The target was a bacterial acylphosphatase, a small enzyme that hydrolyses acyl phosphates. Its binding site lay across two helices and the adjoining loops.

Target sequence: MSSPKSHTSLLLRISGRVQGVGFRYTMRTIANQTGITGWVRNLPDGAVEALIQGDDAALAAMKAWCREGPAFARVDQVQETLRTGEAAHESFAIRG

Starting nanobody (VHH) sequence: EVQLVESGGGLVQAGGSLRLSCVASGIILRRSVTAWYRQPPGNERDWVATIINKTAFYADSVKGRFTVSRDNAKNTLYLQMNSLEPEDTATYYCWDFIKVIWGQGTLVTVSS

Computed backbone of the complex, before any changes:
């Protein structure tokens, strides 16, 4: 793994019936398997928000899963925003 | 009905190779997130490899020796295992992250 490699940061906002269905837990498992760092949290309006950092292939893989979600999720939309200047995270954390 | 059915396990000598298959029904593997896990005797299930779209990810312990692939026409996930060692002895399972389902498993025994 290259130490000076680019680490793109994306902020995802995932809307739908996405809380209470194991979304955050499953996302952390996939993040750990793909080398993605960052965090995920539930928002007060029912959405899930995540910051994901990694190489392009890992980020594409995470986004692909997020469009479907786990069983019993209904994902209505995945909004992504490129984030510049974000500090590198060392792990993938669930923040609420 | 949703099913994952593993096959291809057996007895193999250390240094040998084996190819496992996981045939899916009720899941379109091309559109899913699917993984191989293994459970050594008396131990917890350990992650082996995951395929998402066209990209594969591997546990450090199997990198360079195992390759996951998918045949979309047959809706089948494969695990090619090379340079097998006794510590690779386990029941191998496929798992789907979207349908949240395990296969029944296939036993691989690597003799020294």
């Amino acid at each position: 793994m290259s130490s000076p490699k680019s680490h793109t940061s994306l902020l995802l906002r995932i809307s739908g019936r996405v809380q209470g269905v194991g979304f955050r837990y499953t996302m952390r498992t996939i993040a750990n398997q793909t080398g993605i760092t960052g965090w995920v949290r539930n928002l007060p309006d029912g959405a899930v928000e995540a910051l994901i950092q990694g190489d392009d292939a890992a980020l594409a893989a995470m986004k692909a899963w997020c469009r479907e979600g786990p069983a019993f999720a209904r994902v209505d939309q995945v909004q992504e925003t490129l984030r510049t200047g974000e500090a590198a995270h060392e792990s993938f954390a669930i923040r609420g | 009905e949703v099913q994952l059915v593993e096959s291809g396990g057996g007895l193999v000598q250390a240094g040998g190779s084996l190819r496992l298959s996981c045939v899916a029904s009720g899941i379109i593997l091309r559109r899913s997130v699917t993984a191989w896990y293994r459970q050594p005797p008396g131990n917890e299930r350990d992650w082996v490899a995951t395929i998402i779209n066209k990209t594969a990810f591997y546990a450090d312990s199997v990198k360079g020796r195992f390759t996951v692939s998918r045949d979309n026409a047959k809706n089948t996930l494969y695990l090619q295992m090379n340079s097998l060692e006794p510590e690779d002895t386990a029941t191998y399972y496929c798992w789907d992250f979207i349908k949240v389902i395990w296969g029944q498993g296939t036993l691989v025994t690597v003799s020294s």

Residues were numbered sequentially along each chain, not by an antibody scheme. All structures and outcomes were computed rather than measured, and real binding may differ.

One target helix presented T29, I30, Q33 and T34, and the other A57, A58, A61, W65 and E68, with A71 in the following loop. The nanobody met this surface with all three of its binding loops (CDRs), while its framework residues Y37 and W47 hydrogen-bonded to target Q33. Each mutant was made from the incumbent, the best design up to that point.

## Mutant 1

Swapping I to L at position 52 and F to Y at position 57 pushed predicted binding sharply downward. In CDR2, I52 had rested on target A61, and F57 on target T34, A58 and A61. The mutant could not be placed reliably, suggesting that this patch was sensitive to altered branching, an added hydroxyl, or both.

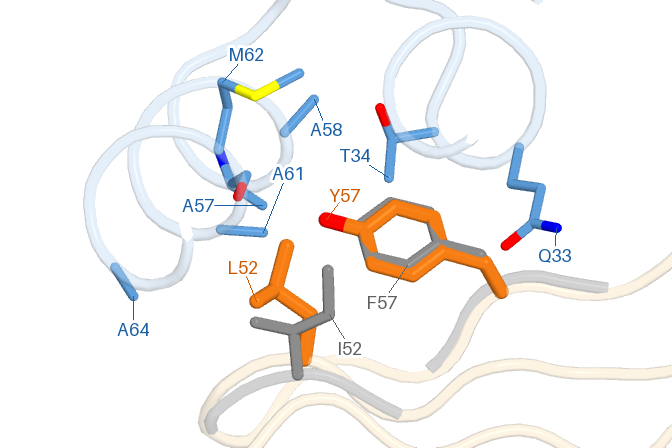
The swaps at positions 52 (I to L) and 57 (F to Y) are overlaid on the earlier pose, with old side chains gray, new ones orange and target residues, including T34 and A61, blue. These views use one predicted model apiece and draw its polar contacts as dashes; only those that persist from model to model count as bonds in the text.

## Mutant 2

Following swaps of I to D at position 52 and F to L at position 97, the nanobody was predicted to bind far more weakly. No dependable pose emerged. Aspartate probably suited the methyl group of target A61 poorly, while leucine lacked the ring that F97, in CDR3, had laid against target T29, I30 and Q33.

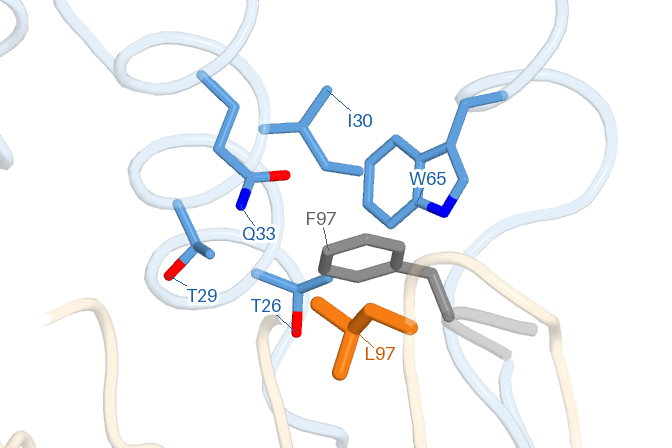
F to L at position 97 is shown beside target T29, I30 and Q33.

## Mutant 3

Judged against the incumbent, T to E at position 55 with F to L at position 57 conferred greatly diminished predicted binding. Binder T55 had only grazed target A57, whereas F57 had spanned both helices. Losing the ring was thus the likelier cause, although the new pose was too uncertain to confirm this.

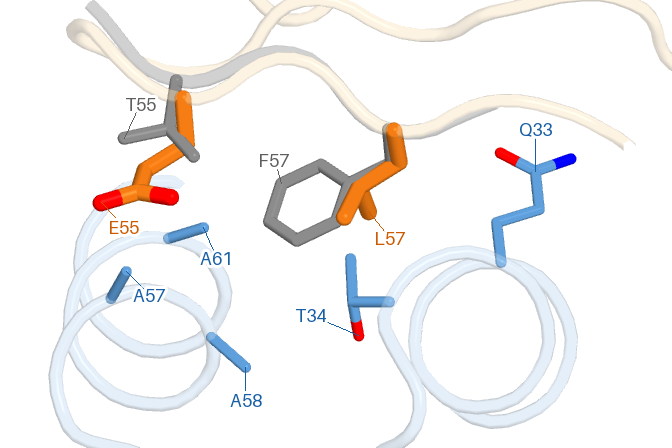
The swaps at positions 55 (T to E) and 57 (F to L) are overlaid on the earlier pose near target T34 and A57.

## Mutant 4

For T to E at position 50 with F to L at position 97, predicted affinity was down steeply. Binder T50 had hydrogen-bonded to target Q33, which the F97 ring also touched. Both swaps may therefore have disturbed the surroundings of one glutamine, and no convincing complex was found.

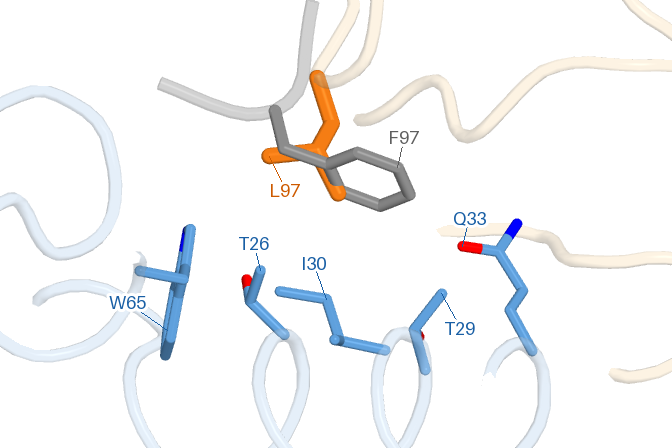
F to L at position 97 appears among target I30, Q33 and W65.

## Mutant 5

Swapping T to V at position 55 and F to Y at position 97 lowered predicted binding. Valine, like threonine, only brushed target A57. Tyrosine stayed against target T29 and gained a hydrogen bond to Q33, but lost the packing on I30 and Q33. The polar gain apparently failed to repay that loss.

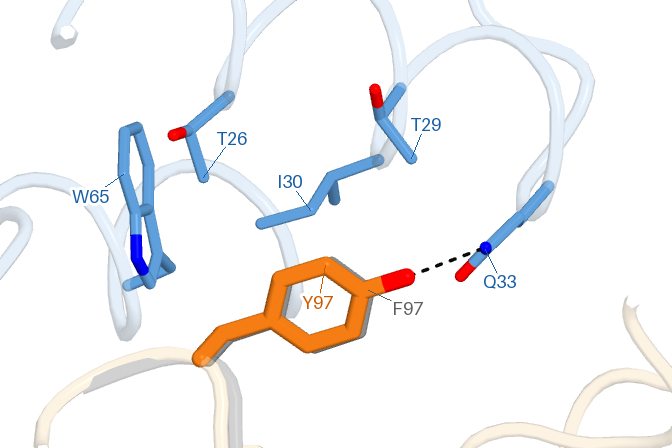
F to Y at position 97 is drawn with target T29, I30 and Q33.

## Mutant 6

After swaps of F to H at position 57 and K to G at position 99, the nanobody was expected to bind much more weakly. Its placement became uncertain. Histidine offered a smaller, more polar ring to target A58 and A61. Binder K99 had scarcely reached target A71, though glycine might have loosened CDR3.

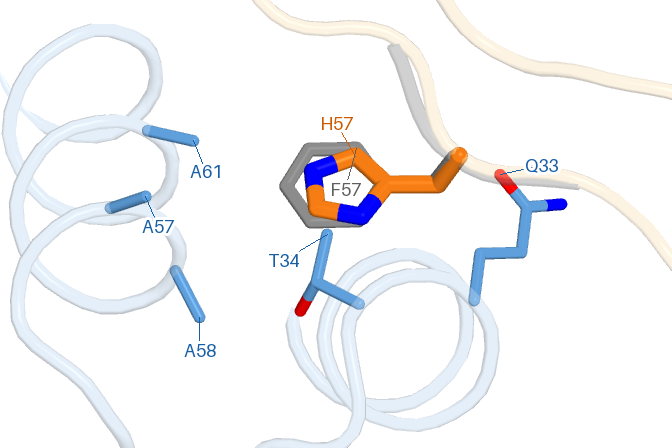
F to H at position 57 is overlaid on the earlier pose beside target T34, A58 and A61.

## Mutant 7

Relative to the incumbent, R to S at position 31 with F to V at position 57 gave much poorer modelled binding. In CDR1, R31 had made only glancing contact with target E68. Valine was plausibly too short to bridge the helices as F57 had, but there was no trustworthy pose to inspect.

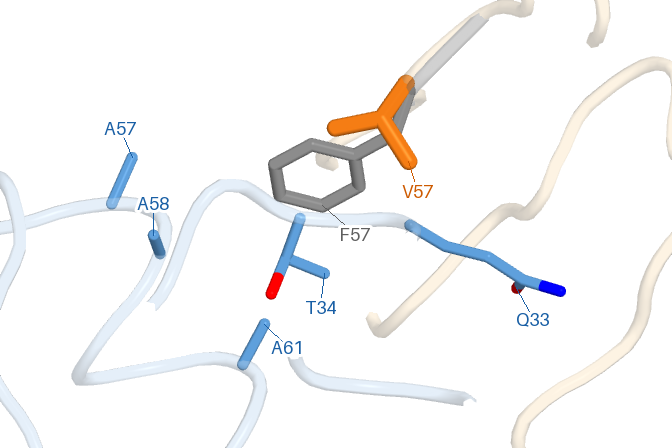
F to V at position 57 is superimposed on the earlier pose near target T34, A58 and A61.

## Mutant 8

With V to R at position 33 and T to I at position 50, computed affinity registered a large fall. A long, charged side chain replaced the CDR1 valine lying against target W65, and isoleucine lacked the hydroxyl of T50, which had bonded to target Q33. Either could explain why no pose was reliable. The starting design remained the incumbent.

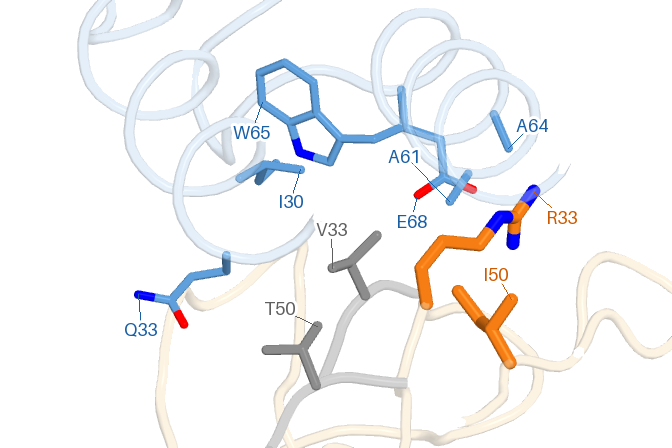
The swaps at positions 33 (V to R) and 50 (T to I) appear with target Q33 and W65.

## Mutant 9

Swapping T to R at position 55 and V to M at position 100 pushed predicted binding upward. Both old residues had been marginal contacts. Binder R55 now lay against target A57, and M100, in CDR3, against target P70 and A71. Longer side chains seemed to reach the edges of the site better, although their contributions could not be separated. Both swaps were carried forward.

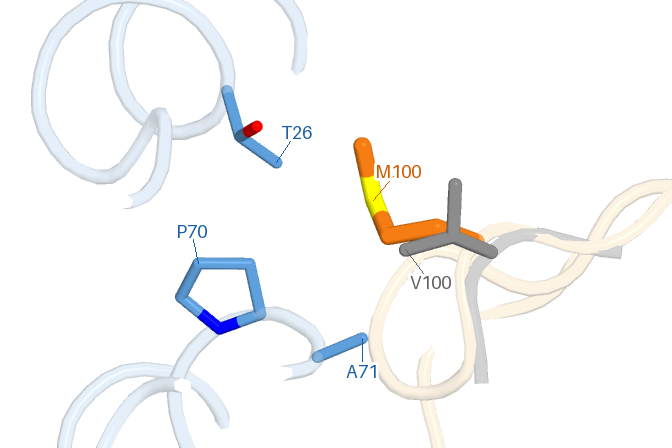
V to M at position 100 is shown beside target P70 and A71.

## Mutant 10

Following swaps of I to V at position 52 and F to W at position 57, the nanobody was predicted to bind far more strongly. In the incumbent, F57 had packed only against target T34. Tryptophan covered target Q33, T34, A57, A58 and A61 and hydrogen-bonded to the T34 backbone, as its broad ring and NH donor allowed. Binder V52 kept the contact with target A61 and may have made room for the indole. The pair, never tested apart, was carried forward.

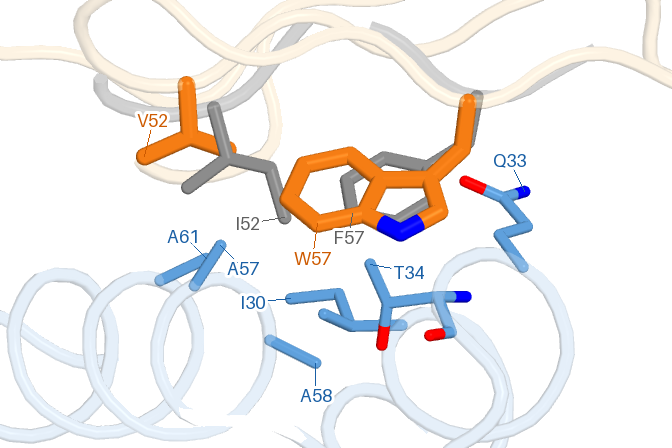
The swaps at positions 52 (I to V) and 57 (F to W) appear with target T34, A58 and A61.

## Mutant 11

Judged against the new incumbent, V to P at position 52 with W to Y at position 57 conferred greatly diminished predicted binding. The nanobody docked differently, with P52 on target T34 instead of A61, and Y57 touching only target G35. Proline may have distorted CDR2, and tyrosine reproduced none of the indole's contacts.

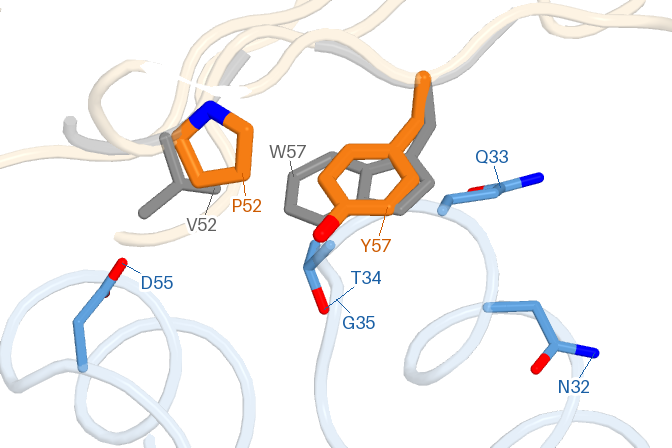
The swaps at positions 52 (V to P) and 57 (W to Y) appear near target T34 and G35, with the old binder superimposed.

## Mutant 12

For V to T at position 52 with R to E at position 55, predicted affinity was down sharply. In the incumbent, R55 had also formed a salt bridge with target D55, which glutamate would be expected to repel. Threonine added a hydroxyl where valine had met target A61. With the pose unresolved, both explanations remained tentative.

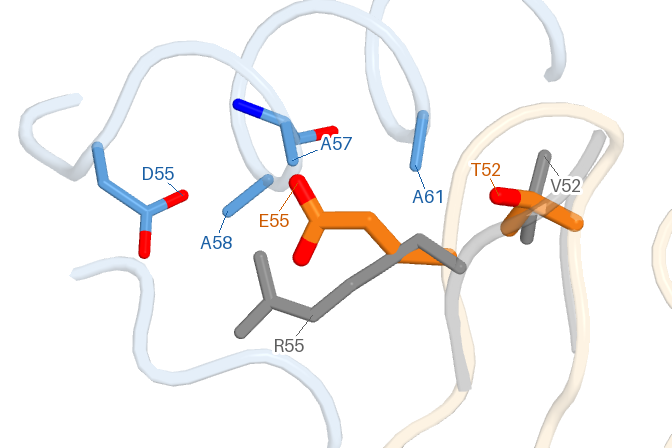
The swaps at positions 52 (V to T) and 55 (R to E) are overlaid on the earlier pose near target D55 and A61.

## Mutant 13

Swapping T to E at position 50 and V to G at position 52 drove modelled binding far lower. No credible docking remained. Glycine removed the side chain resting on target A61, and glutamate was probably too long to reproduce threonine's hydrogen bond to target Q33.

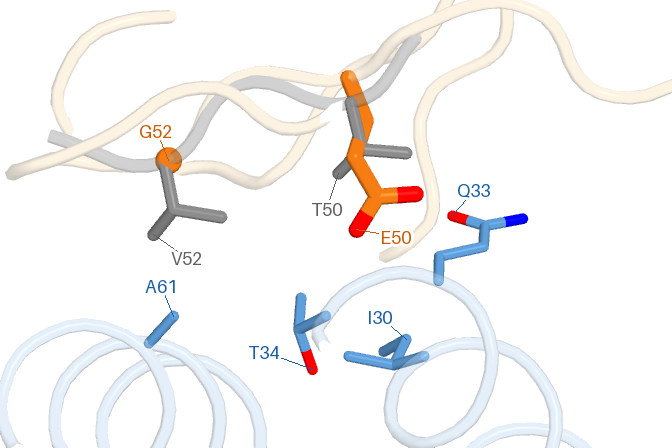
The swaps at positions 50 (T to E) and 52 (V to G) are overlaid on the earlier pose near target Q33 and A61.

## Mutant 14

After swaps of F to G at position 97 and I to V at position 98, the nanobody was expected to bind much more weakly. Backbone bonds to target W65 and A71 survived, and V98 still touched target E68, but the ring's packing on target T26, T29, I30 and Q33 vanished, probably the main cost. Binder W47 also lost its bond to target Q33, and M100 its contact with target A71. New packing by binder V33 and T50 did not compensate.

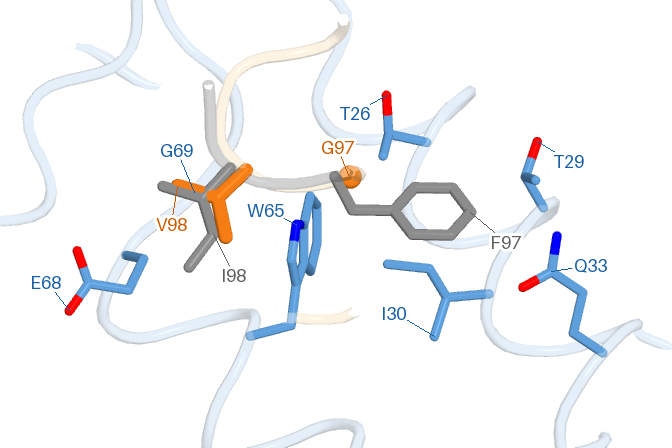
The swaps at positions 97 (F to G) and 98 (I to V) appear with target I30, W65 and E68.

## Mutant 15

Compared with the incumbent, R to E at position 55 with W to K at position 57 gave far poorer predicted binding. In a shifted pose, E55 had no stable partner and K57 reached only target G35. Binder V33 moved from target W65 to A61, which binder V52 no longer touched. Losing both salt bridge and indole presumably unseated CDR2.

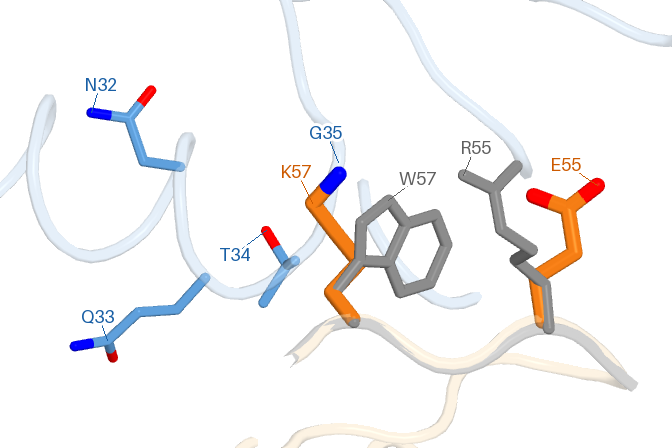
The swaps at positions 55 (R to E) and 57 (W to K) appear near target T34 and G35, with the old binder superimposed.

## Mutant 16

With V to W at position 33 and F to Y at position 97, computed affinity registered a steep drop. Binder W33 kept target W65 and added I30, T34, A61 and M62. Binder Y97 retained its packing but exchanged a backbone bond to target W65 for a bond to Q33. Meanwhile, binder W57 lost its packing on target Q33 and its bond to T34, suggesting that the added bulk displaced more valuable contacts.

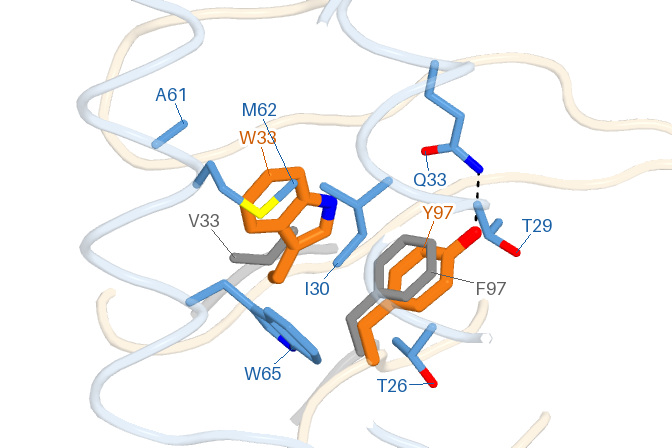
The swaps at positions 33 (V to W) and 97 (F to Y) appear with target I30, M62 and W65.

## Mutant 17

Swapping W to L at position 57 and F to K at position 97 pushed predicted binding far downward. The nanobody adopted another pose, in which each new residue touched only target T34. Without the broad coverage of either ring, apparently too little remained to hold the original orientation.

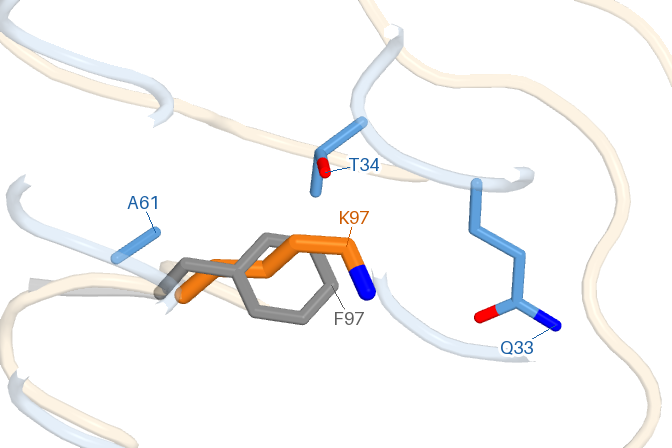
F to K at position 97 is shown near target Q33, T34 and A61, with the old binder superimposed.

## Mutant 18

Following swaps of R to K at position 55 and I to T at position 98, the nanobody was predicted to bind more weakly. Lysine stayed against target A57 but lost the salt bridge to target D55, perhaps for want of arginine's reach. Threonine preserved the contacts with target E68 and A71, although its smaller nonpolar surface could also have mattered.

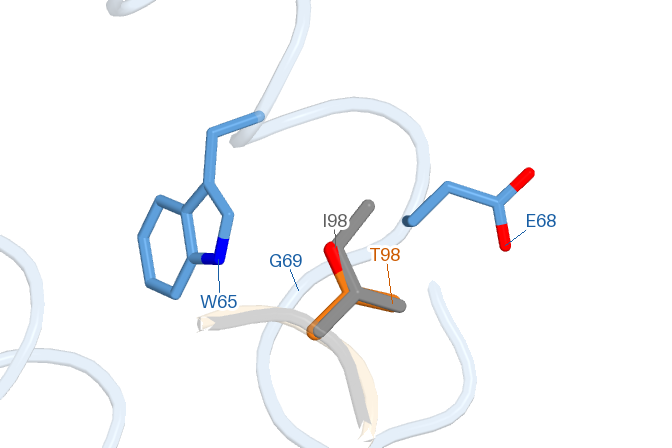
I to T at position 98 is drawn with target W65, E68 and G69.

## What the predictions favored

The best design was mutant 10, predicted to bind far better than the start, with a confidently modelled interface. It carried I to V at position 52, T to R at position 55, F to W at position 57 and V to M at position 100.

Final sequence: EVQLVESGGGLVQAGGSLRLSCVASGIILRRSVTAWYRQPPGNERDWVATIVNKRAWYADSVKGRFTVSRDNAKNTLYLQMNSLEPEDTATYYCWDFIKMIWGQGTLVTVSS

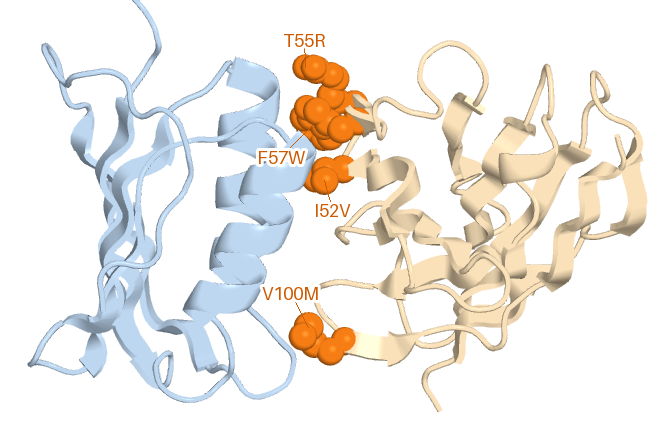
The whole final complex is shown with the target pale blue, the binder pale orange and side chains differing from the start as orange spheres.

Because swaps always came in pairs, preferences at single positions were inferred. The predictions favored two aromatic anchors on the binder: tryptophan at 57, bridging the helices and bonding to the target T34 backbone, and phenylalanine at 97, covering target T26, T29, I30 and Q33. Compact nonpolar residues suited binder positions 33 and 52, while Y37, W47 and T50 supplied hydrogen bonds to target Q33. At the edges, the favored binder paired R55 with target D55, set I98 against target E68 with a backbone bond to A71, and extended M100 to target P70 and A71.

The predictions disfavored designs with smaller or more polar replacements for either anchor, bulky residues at 33, glutamate at 50 or 55, or a polar residue, glycine or proline at 52. Added contacts were favored only where the two anchors stayed well seated.